Engineer: The target is PAAR, with this sequence: MGAPLAKQDDQVIAVDTHIVMVPSAAGPVPTPLPHPFTGKLASALATTVEVGGKPAATVDSIADNSPAHVATPPGTSFQSPPADQGTVTVGSGTVMIAGKAAARAGDTVETCNDPADAPVGTIVAGGSVLVGG

The starting design is a 94-residue minibinder: MSEEEKERKIEEILRWAEEYARSHKSANYIRDLYIVLYIAIRRLKRLGFSREERKEVLRRVIENHVRTHLEAFSEEFLEMIVKMFEEVMKDEFQ

Co-folded model of the target and the binder:
Amino acid sequence: MGAPLAKQDDQVIAVDTHIVMVPSAAGPVPTPLPHPFTGKLASALATTVEVGGKPAATVDSIADNSPAHVATPPGTSFQSPPADQGTVTVGSGTVMIAGKAAARAGDTVETCNDPADAPVGTIVAGGSVLVGG
Amino acid sequence: MSEEEKERKIEEILRWAEEYARSHKSANYIRDLYIVLYIAIRRLKRLGFSREERKEVLRRVIENHVRTHLEAFSEEFLEMIVKMFEEVMKDEFQ
Repeated sequence: MGAPLAKQDDQVIAVDTHIVMVPSAAGPVPTPLPHPFTGKLASALATTVEVGGKPAATVDSIADNSPAHVATPPGTSFQSPPADQGTVTVGSGTVMIAGKAAARAGDTVETCNDPADAPVGTIVAGGSVLVGG
Repeated sequence: MSEEEKERKIEEILRWAEEYARSHKSANYIRDLYIVLYIAIRRLKRLGFSREERKEVLRRVIENHVRTHLEAFSEEFLEMIVKMFEEVMKDEFQ
């Protein structure tokens, strides 16, 4: 049984860790706090293959976080600005689209995180086109 | 189903969900939460819980899952996660 093929506008969800600056009596304290990522697959899509009229997603497809991360209280600013993007890093072992592994519901997405991007995201996709692994 | 039996079924689902969270410790715990919610929603529907009753239980599932994987979070953060899943799984939450 395969998983639904991902496509343009399918959502990526994650909880990202970003270091925020928390005010204190001794000055701002860098503090890692969680930030919800909700992004749609928006770019680096395979325009030669469509699912329901939308380009298919593959490894390297990019999701844009919207809304952009806002520093989690009590943080007031980010130590480093979040990239507000995720990149699909895992796909089907057997199905290629435009020379890259097809992306599916449940596939791993590396989302922006501090100190480095981390594989904490997943694709939510539905539909009748199923792709094995 | 009596109120007492409803509470027993809710407790069974919550216990199962907590065990799932504890036994599936990965960096991508949001993926595991999606799976848990999908299963829990279908079970609550089969048992005849109303949409409002299901929302109450699912909020508890989400909170407990997040507590298993995050040491601290605000109520505002929890509300953001609940809304994220309500949107992403809107057909299931109906």

Analyst: Every structure and binding effect discussed here is computed, not measured.

Engineer: Suppose a candidate swaps in I35L and E87N. Would that be an upgrade for binding?

Analyst: Yes, a predicted upgrade, and both carry into the running best. Binder position 35, in helix 2, has no lasting target contact with either side chain. Position 87, in helix 4, only grazes the target's Q11, before and after. A negative charge is gone, but the contacts don't explain the gain.

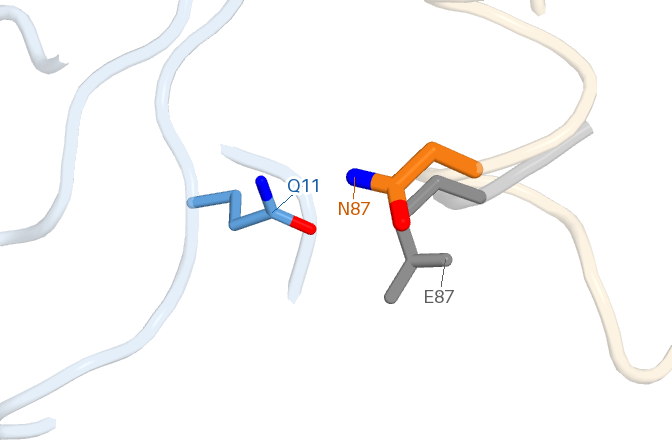
E87N beside target Q11, with the old side chain gray, the new one orange and target residues blue. Here and below, any dashes link polar atoms that lie close in one sampled model; the description keeps to bonds found in a majority of the models.

Engineer: Would A27E with N87F hurt how this binder sticks to the target?

Analyst: Yes, it's predicted to hurt badly. The binder's loop residue A27 only skims target V120, whereas E27 lies against P119 and V120. F87 and the binder's V88 both settle against target Q11. Despite the added contact, a charge beside two nonpolar residues may be costly, though neither substitution is isolated.

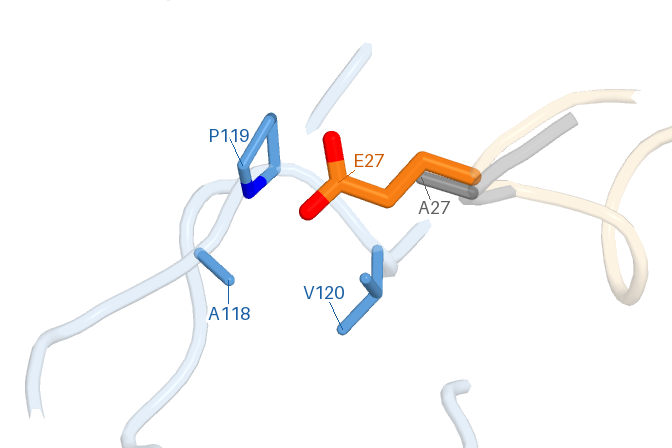
A27E with target A118, P119 and V120.

Engineer: Explain what L70F with V88F does to binding.

Analyst: It severely impairs predicted binding. In the running best, loop residue L70 rests on target P34, and V88 in helix 4 meets target I13 and V124. The candidate has no reliable placement on the target. One or both rings may be too bulky for their sites.

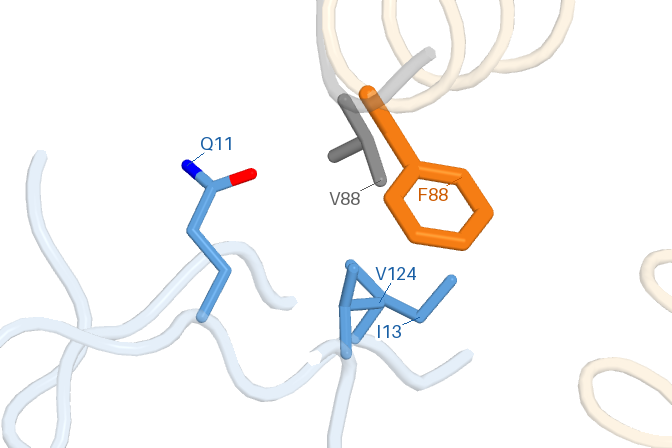
V88F with target Q11, I13 and V124.

Engineer: Up, down, or flat: binding after F77A and I81A?

Analyst: Far down, in the prediction. From helix 4, F77 covers target V15, P34, H35 and P36, while alanine reaches only P34. Position 81 loses its light touch on V15 and P36. The binder's M80 picks up P34, but its L70 loses that contact and its R31 loses a hydrogen bond to target T108. Shrinking both side chains probably leaves a largely nonpolar patch poorly covered.

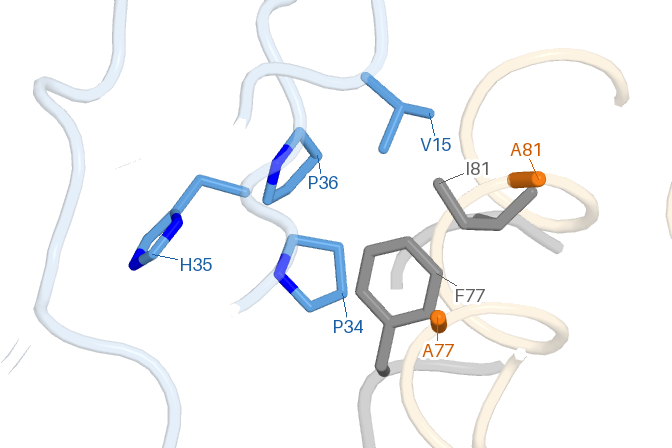
F77A and I81A with target V15, P34, H35 and P36.

Engineer: Could R31T with F77M weaken the interaction?

Analyst: Yes, it's expected to weaken it greatly. R31, in helix 2, hydrogen-bonds to the target's G106 backbone and T108, and lies against G106 and T122. The shorter threonine reaches only T122, forming a hydrogen bond there. M77 keeps target P34 and P36 and adds T72, but loses V15 and H35. Arginine's reach and phenylalanine's broad face could both matter.

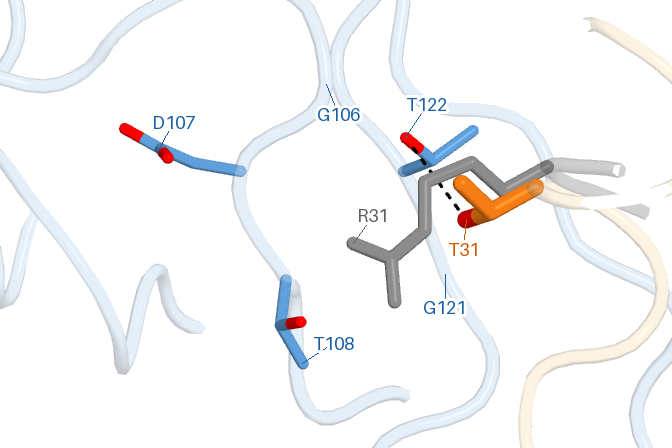
R31T with target G106, T108 and T122.

Engineer: Suppose S74I and M84L go in. Is that an upgrade?

Analyst: No, a large predicted downgrade. The binder's loop residue S74 has no lasting target contact, while M84 in helix 4 lies across target I13 and T38. No trustworthy bound arrangement emerges for this candidate. Branched leucine may fit less well than flexible methionine, or isoleucine may disturb the loop.

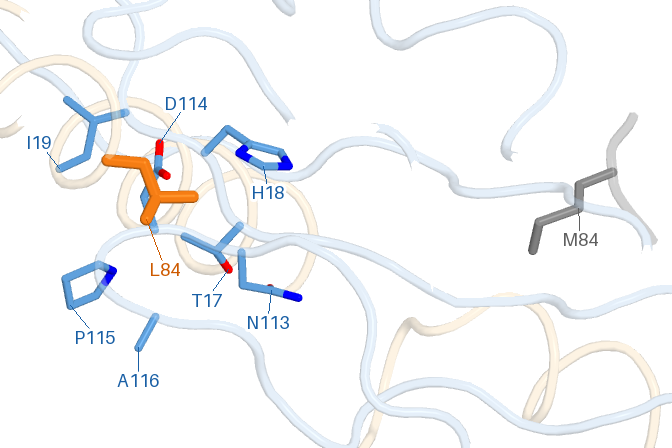
M84L, with the variant laid onto the earlier design's pose, and target residues including T17, H18, I19 and P115.

Engineer: Would N28D with F85W hurt binding?

Analyst: Yes, the prediction is much worse. The binder's loop residue N28 sits against target V120 and hydrogen-bonds to the G121 backbone, and F85 in helix 4 contacts target I13. After the substitutions, the binder's placement is uncertain. Aspartate lacks asparagine's side-chain hydrogen-bond donor and tryptophan needs more room, so either might be responsible.

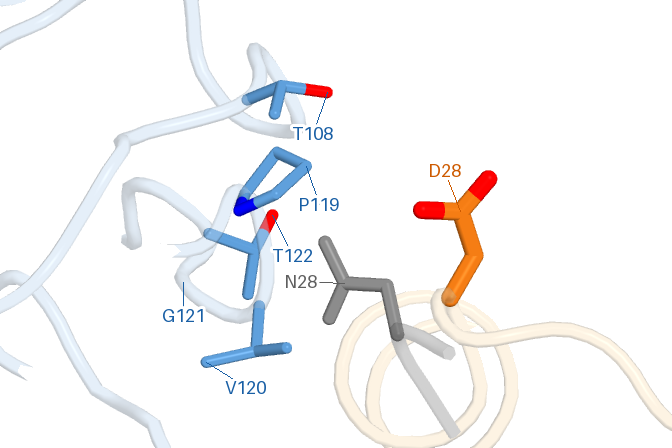
N28D with target P119, V120 and G121.

Engineer: What do N28R and F77R do to binding?

Analyst: They sharply impair it in the model, which finds no dependable docking. Long, charged side chains replace the compact amide at target V120 and G121 and the ring over target V15 and P34 to P36. Both sites plausibly have trouble accommodating a charge.

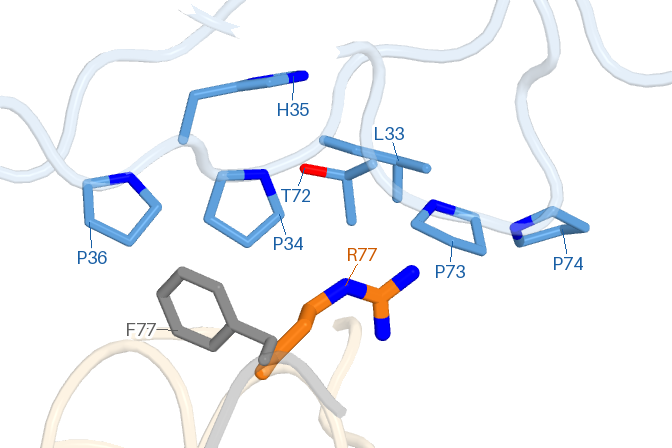
F77R with target P34, H35, P36 and nearby residues.

Engineer: Up, down, or flat after N28D and I81L?

Analyst: Down, as computed. D28 loses the hydrogen bond to the target's G121 backbone and only brushes T108, P119 and V120. L81 grazes target V15 and P36 just as isoleucine does. New contacts from binder Y34 to target I13 and binder E76 to target P73 don't compensate. The lost bond is the likelier cause, though that is an inference.

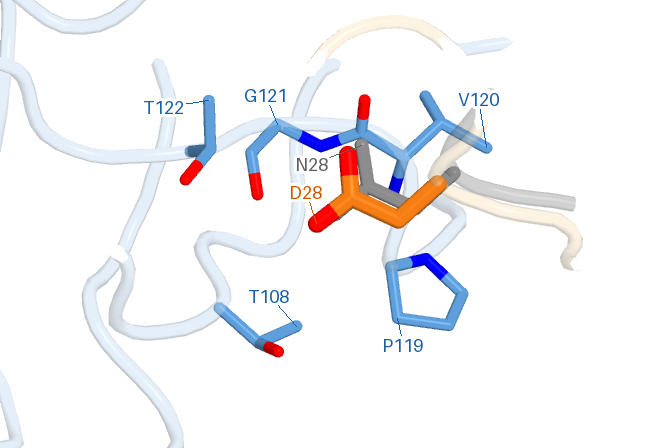
N28D with target T108, P119, V120 and G121.

Engineer: Could I30L with I81V weaken the interaction?

Analyst: Yes, it likely weakens it a great deal. I30, in helix 2, spans the target's strand residues I13, A14 and V15, but leucine misses I13. V81 loses the faint contact with target V15 and P36. Both substitutions stay hydrophobic, which suggests that shape and reach matter here too.

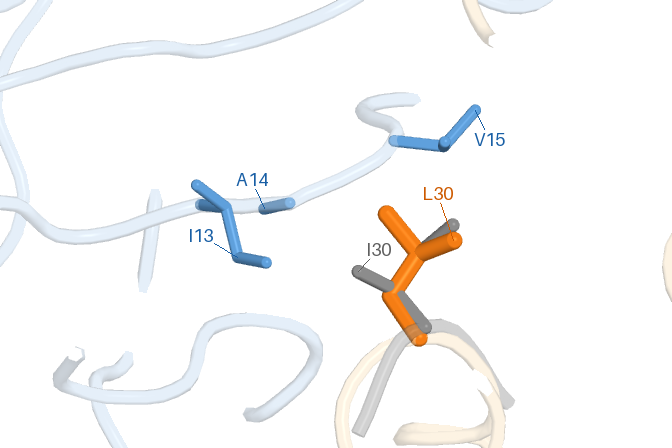
I30L with target I13, A14 and V15.

Engineer: Suppose we swap in F73Q and M80Q. An upgrade?

Analyst: Yes, a predicted upgrade, and both join the running best. Binder loop position 73 has no lasting target contact either way, and Q80 in helix 4 rests on target P36 as methionine does. Elsewhere, binder N28 adds a hydrogen bond to the target's P119 backbone, and binder Y34 gains target G106 and T122. Binder R31 loses its bond to T108, and F77 loses H35. The benefit may come from a slight reseating of the binder.

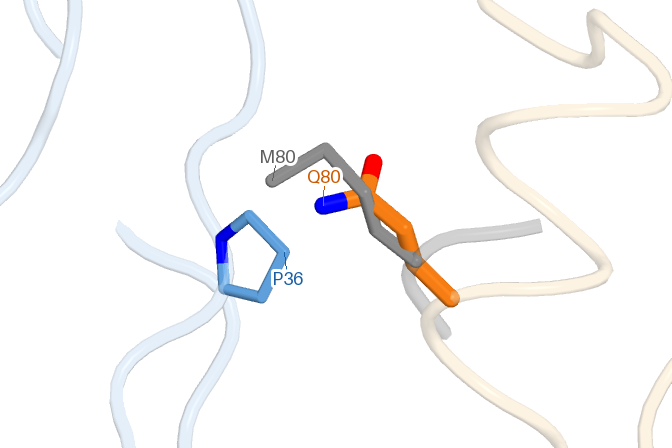
M80Q with target P36.

Engineer: Would L70F with A72G hurt?

Analyst: Yes, it's predicted to hurt. F70 moves from target P34 to V15, while position 72, also in a loop, stays off the target. Binder Q73 picks up P34 and I81 picks up V15, but V88 loses target Q11. The larger ring may shift the fit, or glycine may loosen the loop.

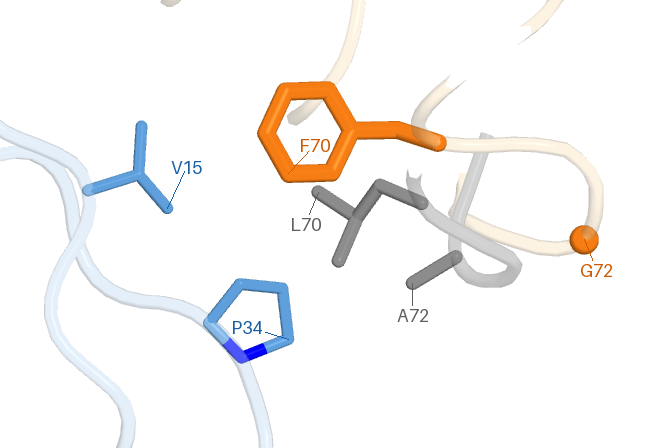
L70F and A72G with target V15 and P34.

Engineer: Explain the effect of N28D with F85Y.

Analyst: They greatly impair modelled binding. N28 bonds to the target backbone at P119 and G121, whereas D28 holds no lasting contact. Y85 keeps target I13. Binder R31 gains contact with target G106, but Y34 loses G106 and T122. Every candidate with D28 so far is predicted to be worse, which points to the amide's importance, although a second substitution is always present.

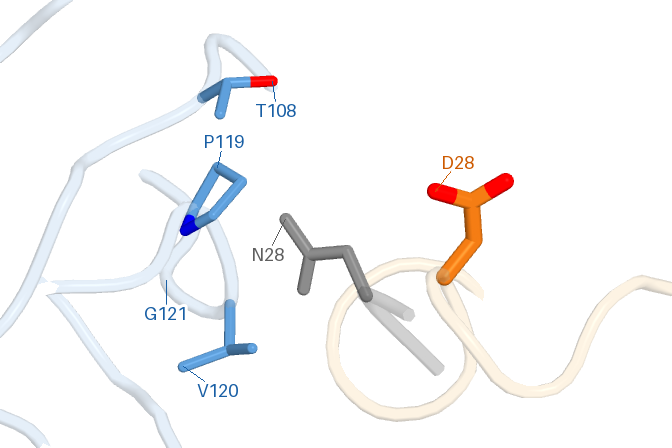
N28D with target T108, P119, V120 and G121.

Engineer: Up, down, or flat after R46K and Q80M?

Analyst: About flat in the prediction, so the running best stays. Position 46, in helix 2, remains off the target, M80 meets target P36 as glutamine does, and binder R31 adds contact with target G106. Restoring methionine with little effect hints that the earlier gain owes more to F73Q, though R46K clouds the comparison.

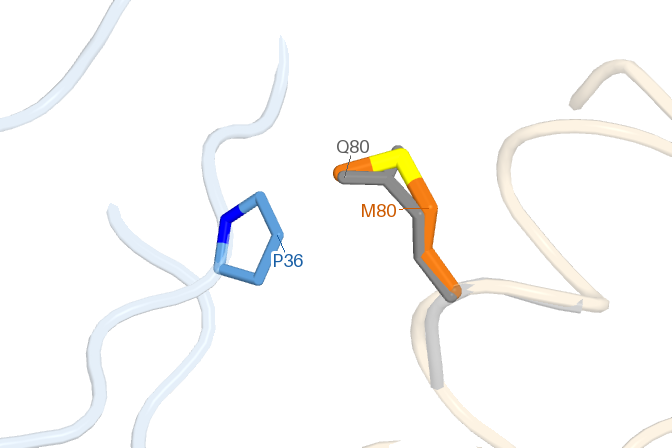
Q80M with target P36.

Engineer: Could R31P with F85Y weaken the interaction?

Analyst: Yes, a severe weakening is predicted, with no convincing bound structure. Proline cannot reproduce R31's hydrogen bond to the target's G106 backbone, and it may distort helix 2. Tyrosine adds a hydroxyl to the ring that meets target I13. Either could contribute.

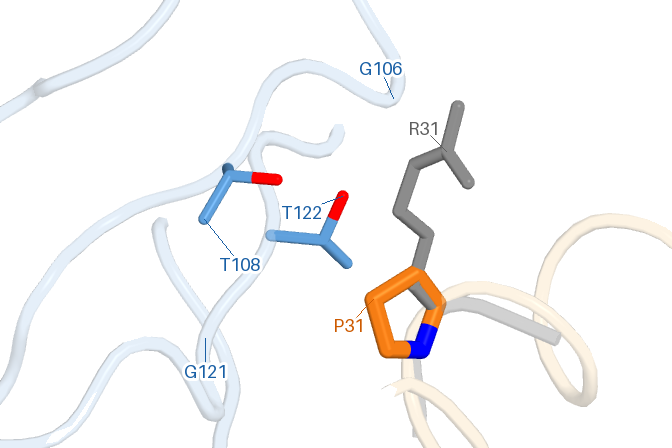
R31P, with the variant laid onto the earlier design's pose, and target G106, T108, G121 and T122.

Engineer: Suppose N87Y and V88A go in. Would that be an upgrade?

Analyst: Yes, a predicted upgrade, and both enter the running best. Y87 lies against target Q11, which asparagine only grazes. A88 keeps target Q11 and V124 but gives up I13. A smaller neighbour may help the ring settle. F87 also reaches Q11, in a much poorer candidate containing E27 and V88, so a ring alone is no guarantee.

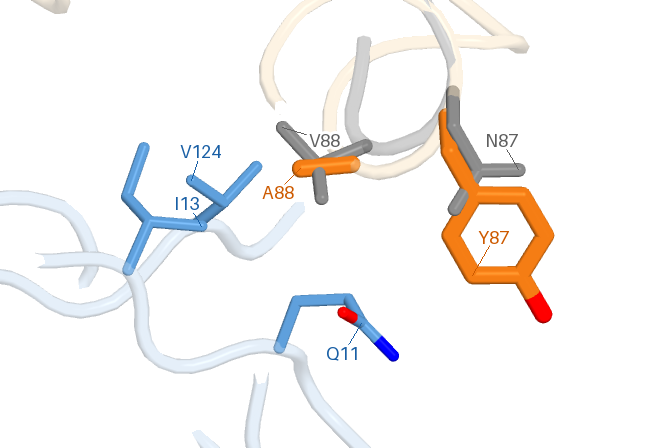
V88A and N87Y with target Q11, I13 and V124.

Engineer: Which design is best overall?

Analyst: That one, carrying I35L, F73Q, M80Q, E87Y and V88A relative to the start. It is predicted to bind far better than the starting design, with a confidently modelled interface: MSEEEKERKIEEILRWAEEYARSHKSANYIRDLYLVLYIAIRRLKRLGFSREERKEVLRRVIENHVRTHLEAQSEEFLEQIVKMFEYAMKDEFQ

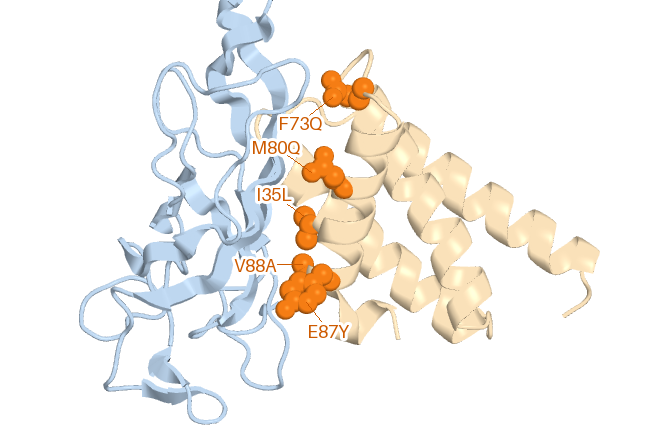
The final complex, with the target pale blue, the binder pale orange and side chains that differ from the start as orange spheres.

Engineer: What does this target want from a binder?

Analyst: The predictions favor well-fitted nonpolar side chains over its strands: binder I30 on target I13 to V15, F77 on V15, P34 and P36, L70 on P34, I81 on P36, M84 on I13 and T38, and F85 on I13. They favor hydrogen bonds to the target's backbone, from N28 to P119 and G121 and from R31 to G106, with binder Y34 covering A105, G106, T122 and V124. Beside target Q11, they favor tyrosine at 87 paired with alanine at 88. Glutamine suits 73 and 80, next to target P34 and P36, though methionine also seems acceptable at 80.

They disfavor candidates with charges at 27, 28 or 77, shorter side chains at 31, 77 or 81, larger ones at 70, 85 or 88, or leucine at 30 or 84. Because the substitutions come in pairs, each single-position preference remains an inference.